# Sequence changes in a minibinder against a rubrerythrin diiron-binding domain-containing protein

The target was a rubrerythrin diiron-binding domain-containing protein from Acidobacteriota.

Target sequence: MALQLDFAKLQPQDVLDLALFAEREAEEGYHRLAALMAAQGKGELAAFFRRMAAWEQEHQARLEERRRAVFPHAPKNLADRAPWAIELPDDASVTADITPRRALELARAAEISAYEYYTAALDYVTDAGVTSVLELLRKEELGHQRLLEQEIAKL

Starting binder sequence: RNSTIISRAEARRFLNRLARRNRYSPEQRRAFAAEIDRLYRERGEVTLSEYVDEIIARGRRGPMSRAFGREAIEELFRSLEIMREYVR

Structure prediction before any mutation:
């Protein structure tokens, strides 16, 4: 990818705000995949994607709490204005006829991208309140990759 | 200042992300895509700074302005300017 976020220009709260944006995108993506699987009559996979969406919502709650606790007065410099900041997988194939395998592979790619963001942020950020939540979420994203790999193996 | 090259494919992927996040109408998506395609036909590859400058300039004068309306086009321009600032 040619676009690379310049972490040297970020304030610590920006790191959390971008993480929150990424988690919201992940939740929305999982809800979209769940709806497509449900429309195809694939109820178990739809339920799996809804569970993944719920976990991404929990991540948002943790990020929001940490943002509020550590930076209650810091401005939102990027917020929803920086949708470009997180690498997202190409979603051109997210159509009504998407296959279960392709849906799971796209979800896995998104989890890898989130993991890579957390890893890059942790190389830069030193604030203990920020790093503790990023480490937790990175570990959970790796667990999500494992769950998706398990579902792919069942196909 | 930002000399990172933006390919046409990257610009189209960026459009898709914005369109989904901001729920652009089909007309808005087509107008934006058309300006991207026109820019790349005229210039080939561009830097991020050139991309932002050209899309803003074209967006003020053409079908994008009509498709988006004043509020939405200015919000798009702010997103592009923030991108130019925070990407290397």
């Amino acid at each position: 990818m040619a676009l690379q976020l310049d972490f040297a220009k970020l304030q610590p709260q920006d790191v959390l705000d971008l993480a929150l944006f990424a988690e919201r995108e992940a939740e929305e993506g999982y809800h979209r995949l769940a709806a497509l699987m449900a429309a195809q009559g694939k109820g178990e996979l739809a339920a799996f994607f809804r569970r993944m969406a719920a976990w991404e919502q929990e991540h948002q709650a943790r990020l929001e709490e940490r943002r509020r606790a550590v930076f209650p007065h810091a401005p939102k410099n990027l917020a929803d204005r920086a949708p470009w900041a997180i690498e997202l997988p190409d979603d051109a194939s997210v159509t009504a006829d998407i296959t279960p395998r392709r849906a799971l592979e796209l979800a896995r790619a998104a989890e890898i991208s989130a993991y890579e963001y957390y890893t890059a942020a942790l190389d830069y950020v030193t604030d203990a309140g920020v790093t503790s939540v990023l480490e937790l979420l990175r570990k959970e994203e790796l667990g999500h990759q494992r769950l998706l790999e398990q579902e792919i193996a069942k196909l | 200042r930002n000399s990172t090259i933006i390919s046409r494919a990257e610009a189209r992927r960026f459009l898709n992300r914005l369109a989904r996040r901001n729920r652009y109408s089909p007309e808005q998506r087509r107008a934006f895509a058309a300006e991207i395609d026109r820019l790349y036909r005229e210039r080939g590859e561009v830097t991020l700074s050139e991309y932002v400058d050209e899309i803003i300039a074209r967006g003020r004068r053409g079908p994008m302005s009509r498709a988006f309306g004043r509020e939405a086009i200015e919000e798009l321009f702010r997103s592009l300017e923030i991108m130019r600032e925070y990407v290397r």

All structures and effects on binding were computed, and none was tested experimentally.

## Trial 1

With E10Q and Y86F applied to the starting design, predicted binding was roughly maintained, and the start remained the parent sequence (the best design so far). In the binder's first helix, Q10 hydrogen-bonded to the backbone of target M1 instead of A2. In its fifth helix, F86 kept the tyrosine's backbone hydrogen bond to target D6 and its packing against target K9, L10, L78 and W84, suggesting that these contacts did not need the hydroxyl.

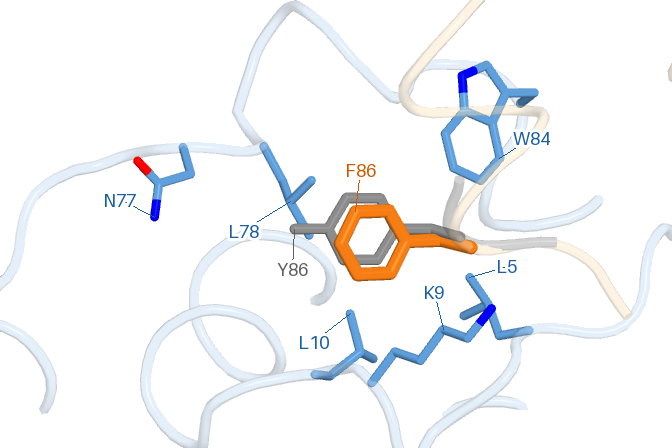
Y86F beside target K9, L10, L78 and W84, with the old side chain gray, the new one orange and target residues blue. In every panel, a dashed line is a polar contact in that particular model; the text counts only contacts that most of the models share.

## Trial 2

For I82W, the predicted affinity went down, and the change was dropped. I82, in the fifth helix, had rested against target R81 and W84. The variant could not be placed reliably on the target, so crowding by the much larger indole ring was only a possible explanation.

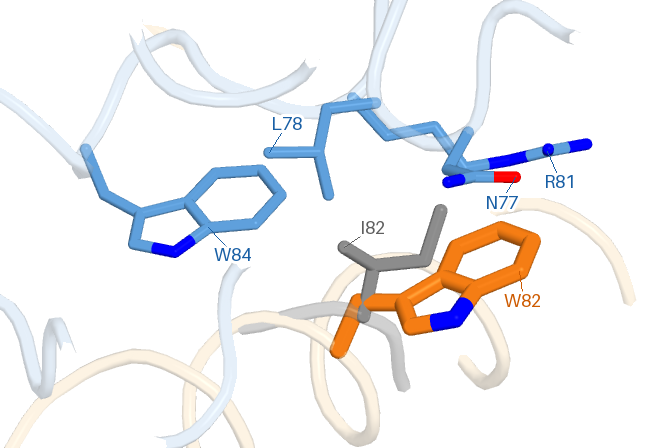
I82W near target R81 and W84.

## Trial 3

Relative to the parent sequence, M83V and R88N were predicted to be detrimental to binding and were discarded. M83, in the fifth helix, had packed against target W84. The C-terminal R88 had formed a salt bridge with target D6, which a neutral asparagine cannot do, and a backbone hydrogen bond with Q4. No dependable complex emerged, and the two effects could not be separated.

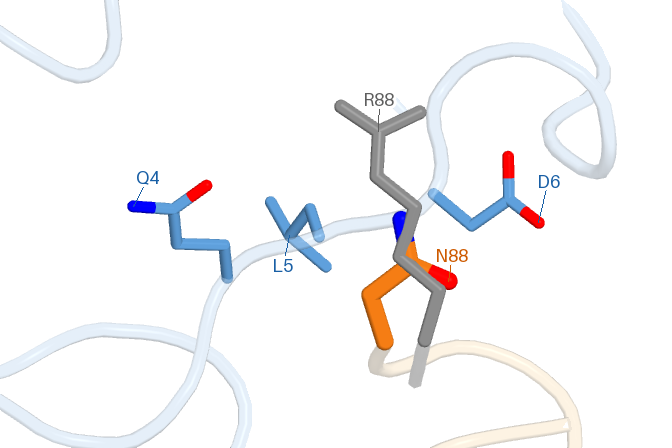
R88N beside target Q4, L5 and D6.

## Trial 4

With F14Y applied, predicted binding was enhanced, and the variant became the parent sequence. F14, in the first helix, had packed against target W84, whereas Y14 reached both W84 and L3. Binder R17 also settled against target P83 and binder R20 gained a salt bridge with E28, although binder S79 lost its hydrogen bond to the R81 backbone. The slightly longer side chain may have fitted this hydrophobic patch better.

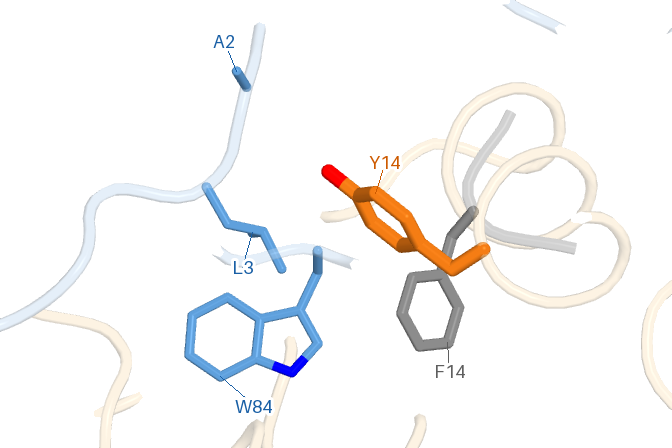
F14Y beside target A2, L3 and W84.

## Trial 5

For R1W with Y14M, the computed affinity fell, and neither change was kept. At the binder's N terminus, R1 had only grazed target K9, and W1 found no lasting partner. M14 retained target W84 but lost L3, while binder R17 withdrew from target P83 and L88. The contacts pointed toward position 14, though neither change was isolated.

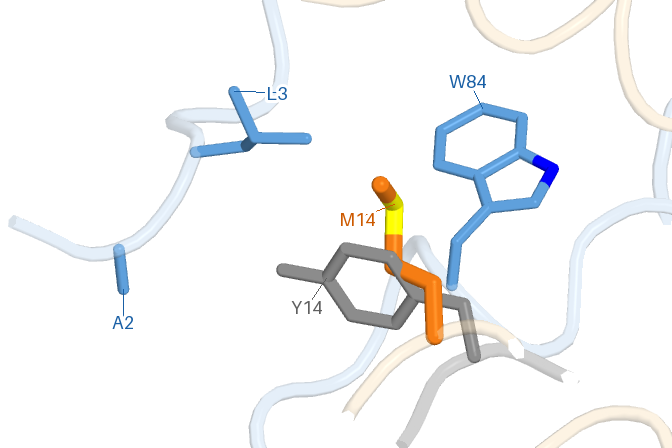
Y14M near target A2, L3 and W84.

## Trial 6

N16Y and M83F were expected to weaken binding relative to the parent sequence, which was retained. In the first helix, Y16 replaced a marginal contact with target D91 by hydrogen bonds to D90 and the D91 backbone. F83 packed against target L3 and W84, as methionine had. Binder R17 shifted toward target W84, losing its P83 packing and its hydrogen bond to L88. These exchanges did not clearly explain the decline.

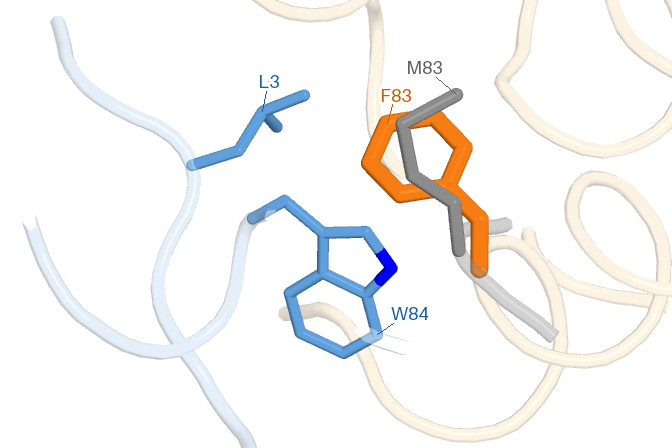
M83F beside target L3 and W84.

## Trial 7

With E10L, R13K, R17L and E85R applied, modeled binding was enhanced, and all four entered the parent sequence. Along the first helix, L10 traded contacts with target M1 for packing against L3. L17 kept the packing against target P83 and L88 but gave up arginine's hydrogen bond to the L88 backbone. K13 took over that bond, added a salt bridge with E87 and stayed against D90. In the fifth helix, R85 preserved a backbone hydrogen bond to target K9.

Leucines facing nonpolar residues and a lysine facing acidic ones plausibly suited this surface, but no single change could be credited.

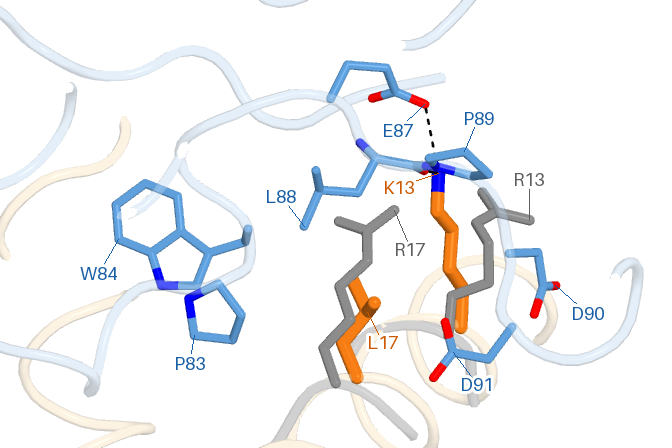
R17L and R13K near target P83, E87, L88 and D90.

## Trial 8

For the reversion Y14F, the predicted affinity dropped sharply, and Y14 was kept. F14 still packed against target L3 and W84, while binder K13 lost its packing against D90 and binder S79 gained a contact with R81. The comparison again favored the tyrosine hydroxyl, but these small contact differences did not account for so large a loss.

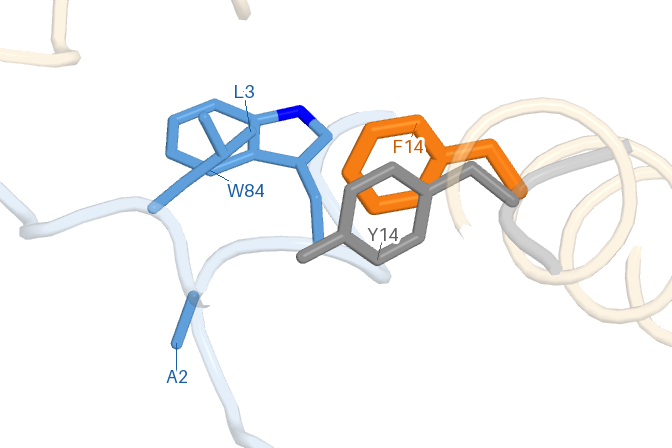
Y14F beside target A2, L3 and W84.

## Trial 9

K13Y, R20Y, R21Y and M83I were predicted to be strongly detrimental to binding and were not carried forward. In the first helix, K13 had paired with target E87, R20 with E25 and D91, and R21 with E25 and E28. M83 had covered target L3 and W84. The variant's placement was uncertain, but removing positive charges opposite this acidic surface was a plausible cause.

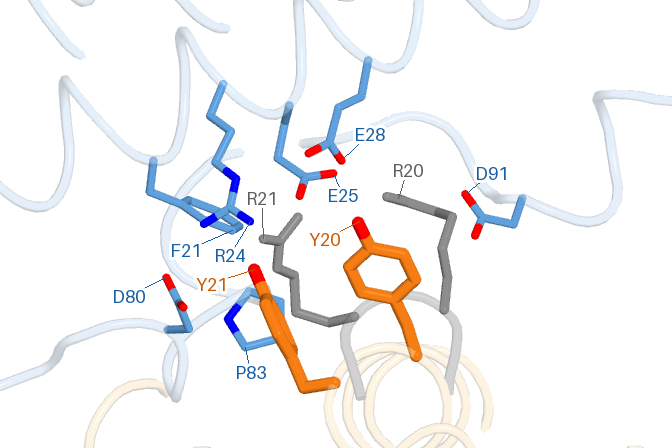
R20Y and R21Y near target E25, E28 and D91, with the variant laid onto the earlier design's pose.

## Trial 10

With Y14E applied, predicted binding was approximately maintained, and the parent sequence stood. E14 packed against target L3 but not W84. Binder K13 lost its contacts with L88 and D90, and binder N16 lost a hydrogen bond to D90. An aromatic ring thus appeared dispensable here, although the contacts did not explain why glutamate was tolerated when phenylalanine was not.

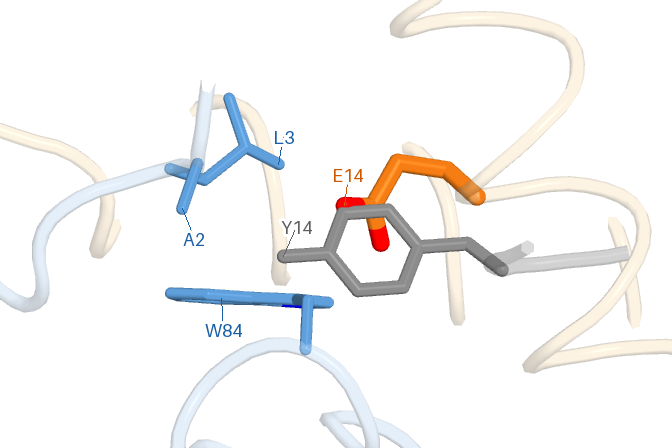
Y14E near target A2, L3 and W84.

## Trial 11

For K13R, R21K, E75H and V87A, the computed affinity fell steeply, and the set was rejected. The first two changes conserved charge but altered the reach and shape of side chains paired with target E87, E25 and E28. E75H removed a fifth-helix carboxylate that had paired with target R81, and V87A shortened a tail residue lying against target L3 and W84. No reliable binding arrangement was found, leaving the cause unresolved.

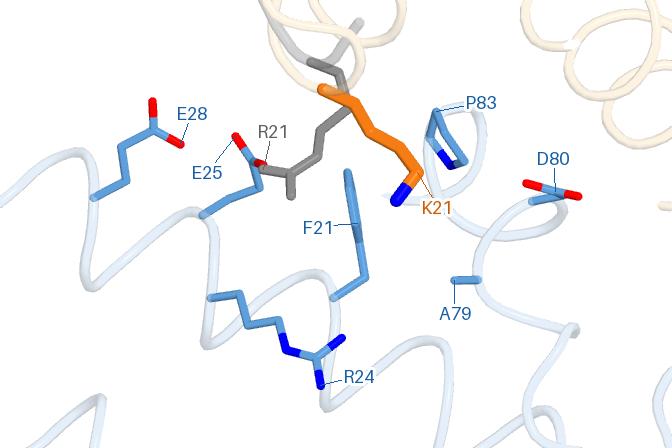
R21K near target F21, E25 and E28.

## Trial 12

I5T, Y14M, L18R and R20F were predicted to be far less favorable for binding than the parent sequence, which stayed in place. Position 5, in the N-terminal loop, had no persistent target contact before or after, and M14 retained only target L3. In the first helix, L18 had packed against target P83, whereas R18 paired with E25. F20 had no stable partner in place of arginine's salt bridges to E25 and D91. Binder R21 also lost E25 and approached the like-charged target R32, suggesting that the helix had shifted unfavorably.

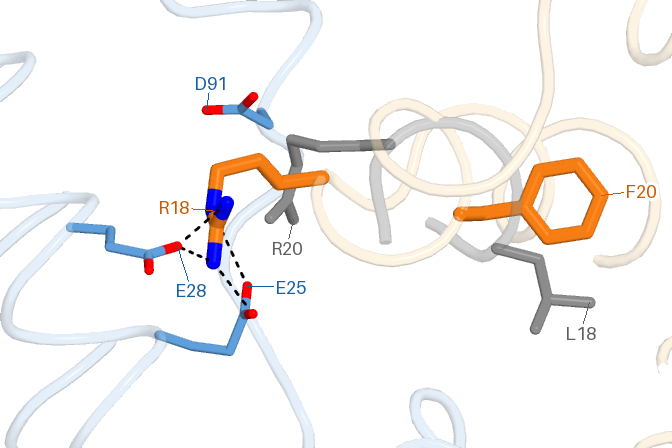
L18R and R20F near target E25, E28 and D91, with the old binder laid onto the new pose.

## Trial 13

With R20G, R21H, R78D and Y86R applied, predicted binding was greatly reduced, and the changes were dropped. No trustworthy complex was obtained. R78D, in the fifth helix, might have relieved repulsion from target R81. However, the set also removed the arginines paired with target E25, E28 and D91, and put a charge where Y86 had packed against target L10, L78 and W84, either of which could have outweighed that relief.

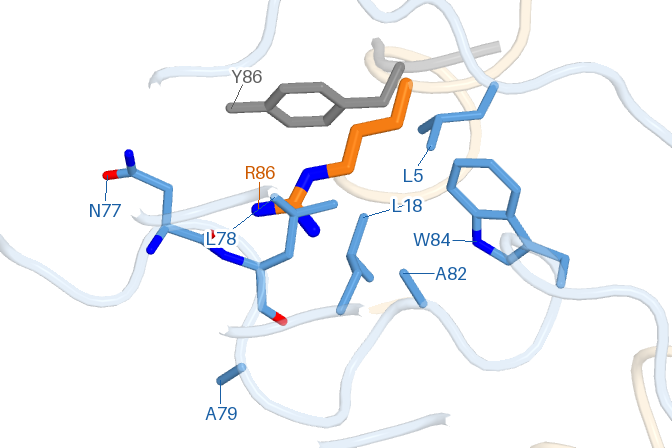
Y86R near target L5, L78 and W84, with the variant laid onto the earlier design's pose.

## Trial 14

For L10F with R78Y, the predicted affinity stayed about level, and the parent sequence was unchanged. F10 extended the packing from target L3 to W84 and L88, and Y78 lay against target R81 without arginine's like charge. Meanwhile, binder K13 lost its salt bridge to E87 and its hydrogen bond to L88, and binder Y14 moved from L3 toward P83. These gains and losses may have canceled.

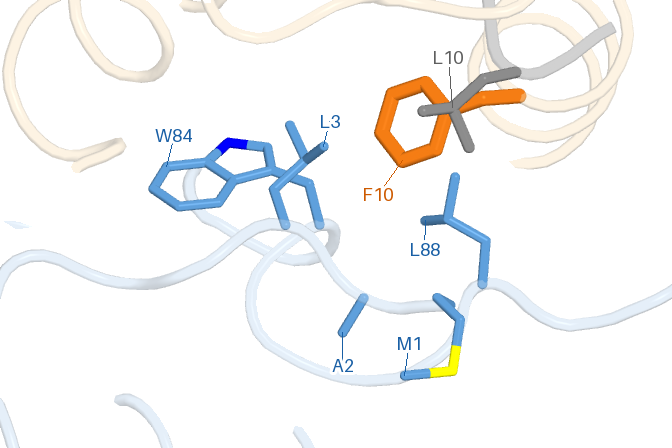
L10F beside target L3, W84 and L88.

## Trial 15

Relative to the parent sequence, Y14Q and Y86F were expected to be detrimental to binding, and neither was adopted. Q14 only skimmed target L3, P83, W84 and L88, whereas Y14 had packed against L3 and W84. F86 again reproduced the contacts of Y86. Looser packing at position 14 was therefore the likelier cause, though it was not tested separately.

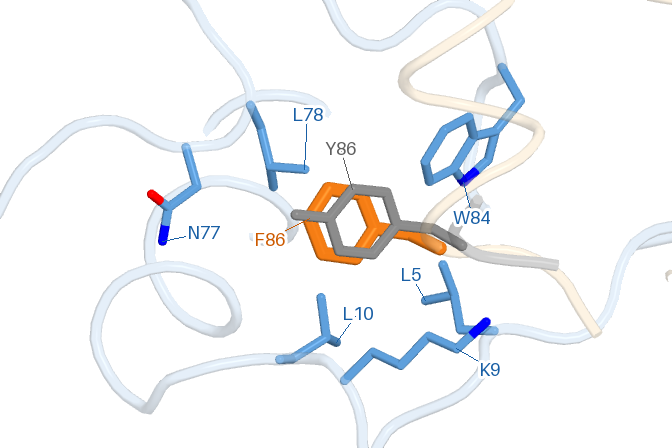
Y86F beside target K9, L10, L78 and W84.

## Trial 16

With N16R and E75D applied, predicted binding was enhanced, and the variant became the parent sequence. R16 turned a hydrogen bond with target D90 into a salt bridge and also packed against A92. The shorter D75 kept the salt bridge to target R81 and added a hydrogen bond to it through the binder backbone. Both changes plausibly suited the charges opposite them, but their shares of the gain were unknown.

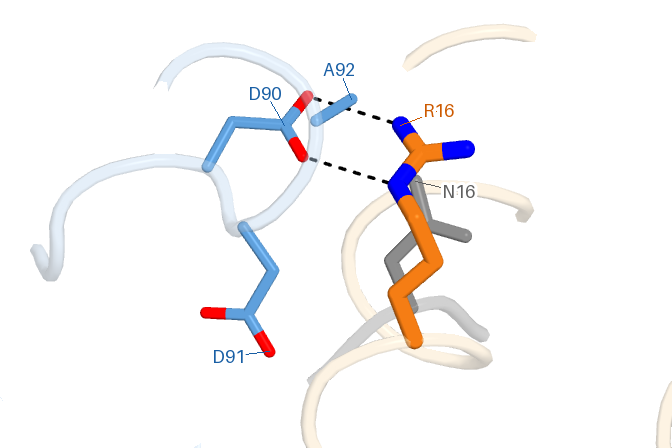
N16R beside target D90, D91 and A92.

## Trial 17

For R16K, L17V, Y86W and R88Y, the computed affinity went down markedly, and the set was discarded. Despite its charge, K16 held neither target D90 nor A92. V17 kept target P83 and L88 and added F21. W86 retained target L10 and the backbone bond to D6, but left K9, L78 and W84 for a site including L5, L18 and N77. Y88 preserved the contacts with target Q4, L5 and D6. The lost salt bridge and the relocated ring were both plausible contributors.

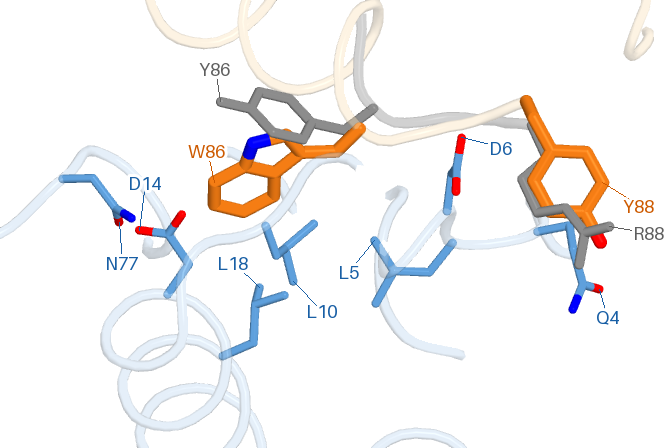
Y86W and R88Y near target Q4, L5, D6, L10, L18 and N77.

## Final design and target preferences

The best design came from trial 16 and carried E10L, R13K, F14Y, N16R, R17L, E75D and E85R. Its interface was modeled with confidence, and its predicted binding was far better than that of the start.

Final binder sequence: RNSTIISRALARKYLRLLARRNRYSPEQRRAFAAEIDRLYRERGEVTLSEYVDEIIARGRRGPMSRAFGREAIEDLFRSLEIMRRYVR

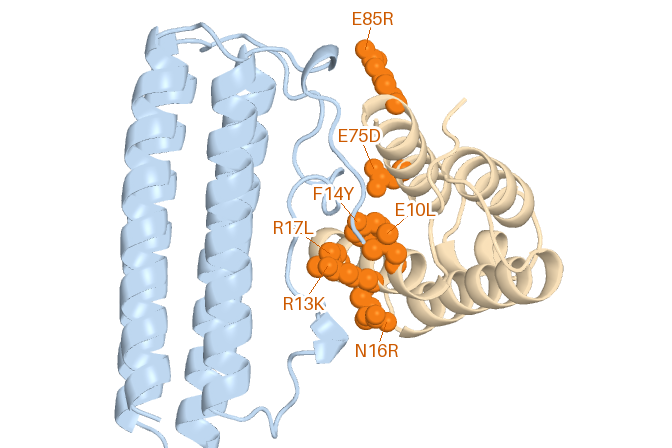
The final complex, with the target pale blue, the binder pale orange and side chains that differ from the start shown as orange spheres.

The predictions favored nonpolar packing flanked by complementary charges. Binder L10, Y14, M83 and V87 covered target L3, with the latter three also meeting W84, while binder L17 and L18 covered P83. Tyrosine was preferred at position 14, clearly so over phenylalanine, with glutamate an unexplained near match. Position 86 suited a tyrosine-sized ring against target K9, L10, L78 and W84, and backbone hydrogen bonds from binder 85, 86 and 88 held the target's N-terminal stretch.

On the acidic side, the models favored binder K13 opposite target E87, R16 opposite D90, and R20 and R21 opposite E25 and E28, with R20 also reaching D91. Target R81 was met by an acidic side chain at binder 75 and by I82.

The predictions argued against tryptophan at position 82. Less firmly, because these changes came in groups, they disfavored removing the charges at 13, 20 and 21, replacing M83, placing arginine or tryptophan at 86, and treating lysine and arginine as interchangeable.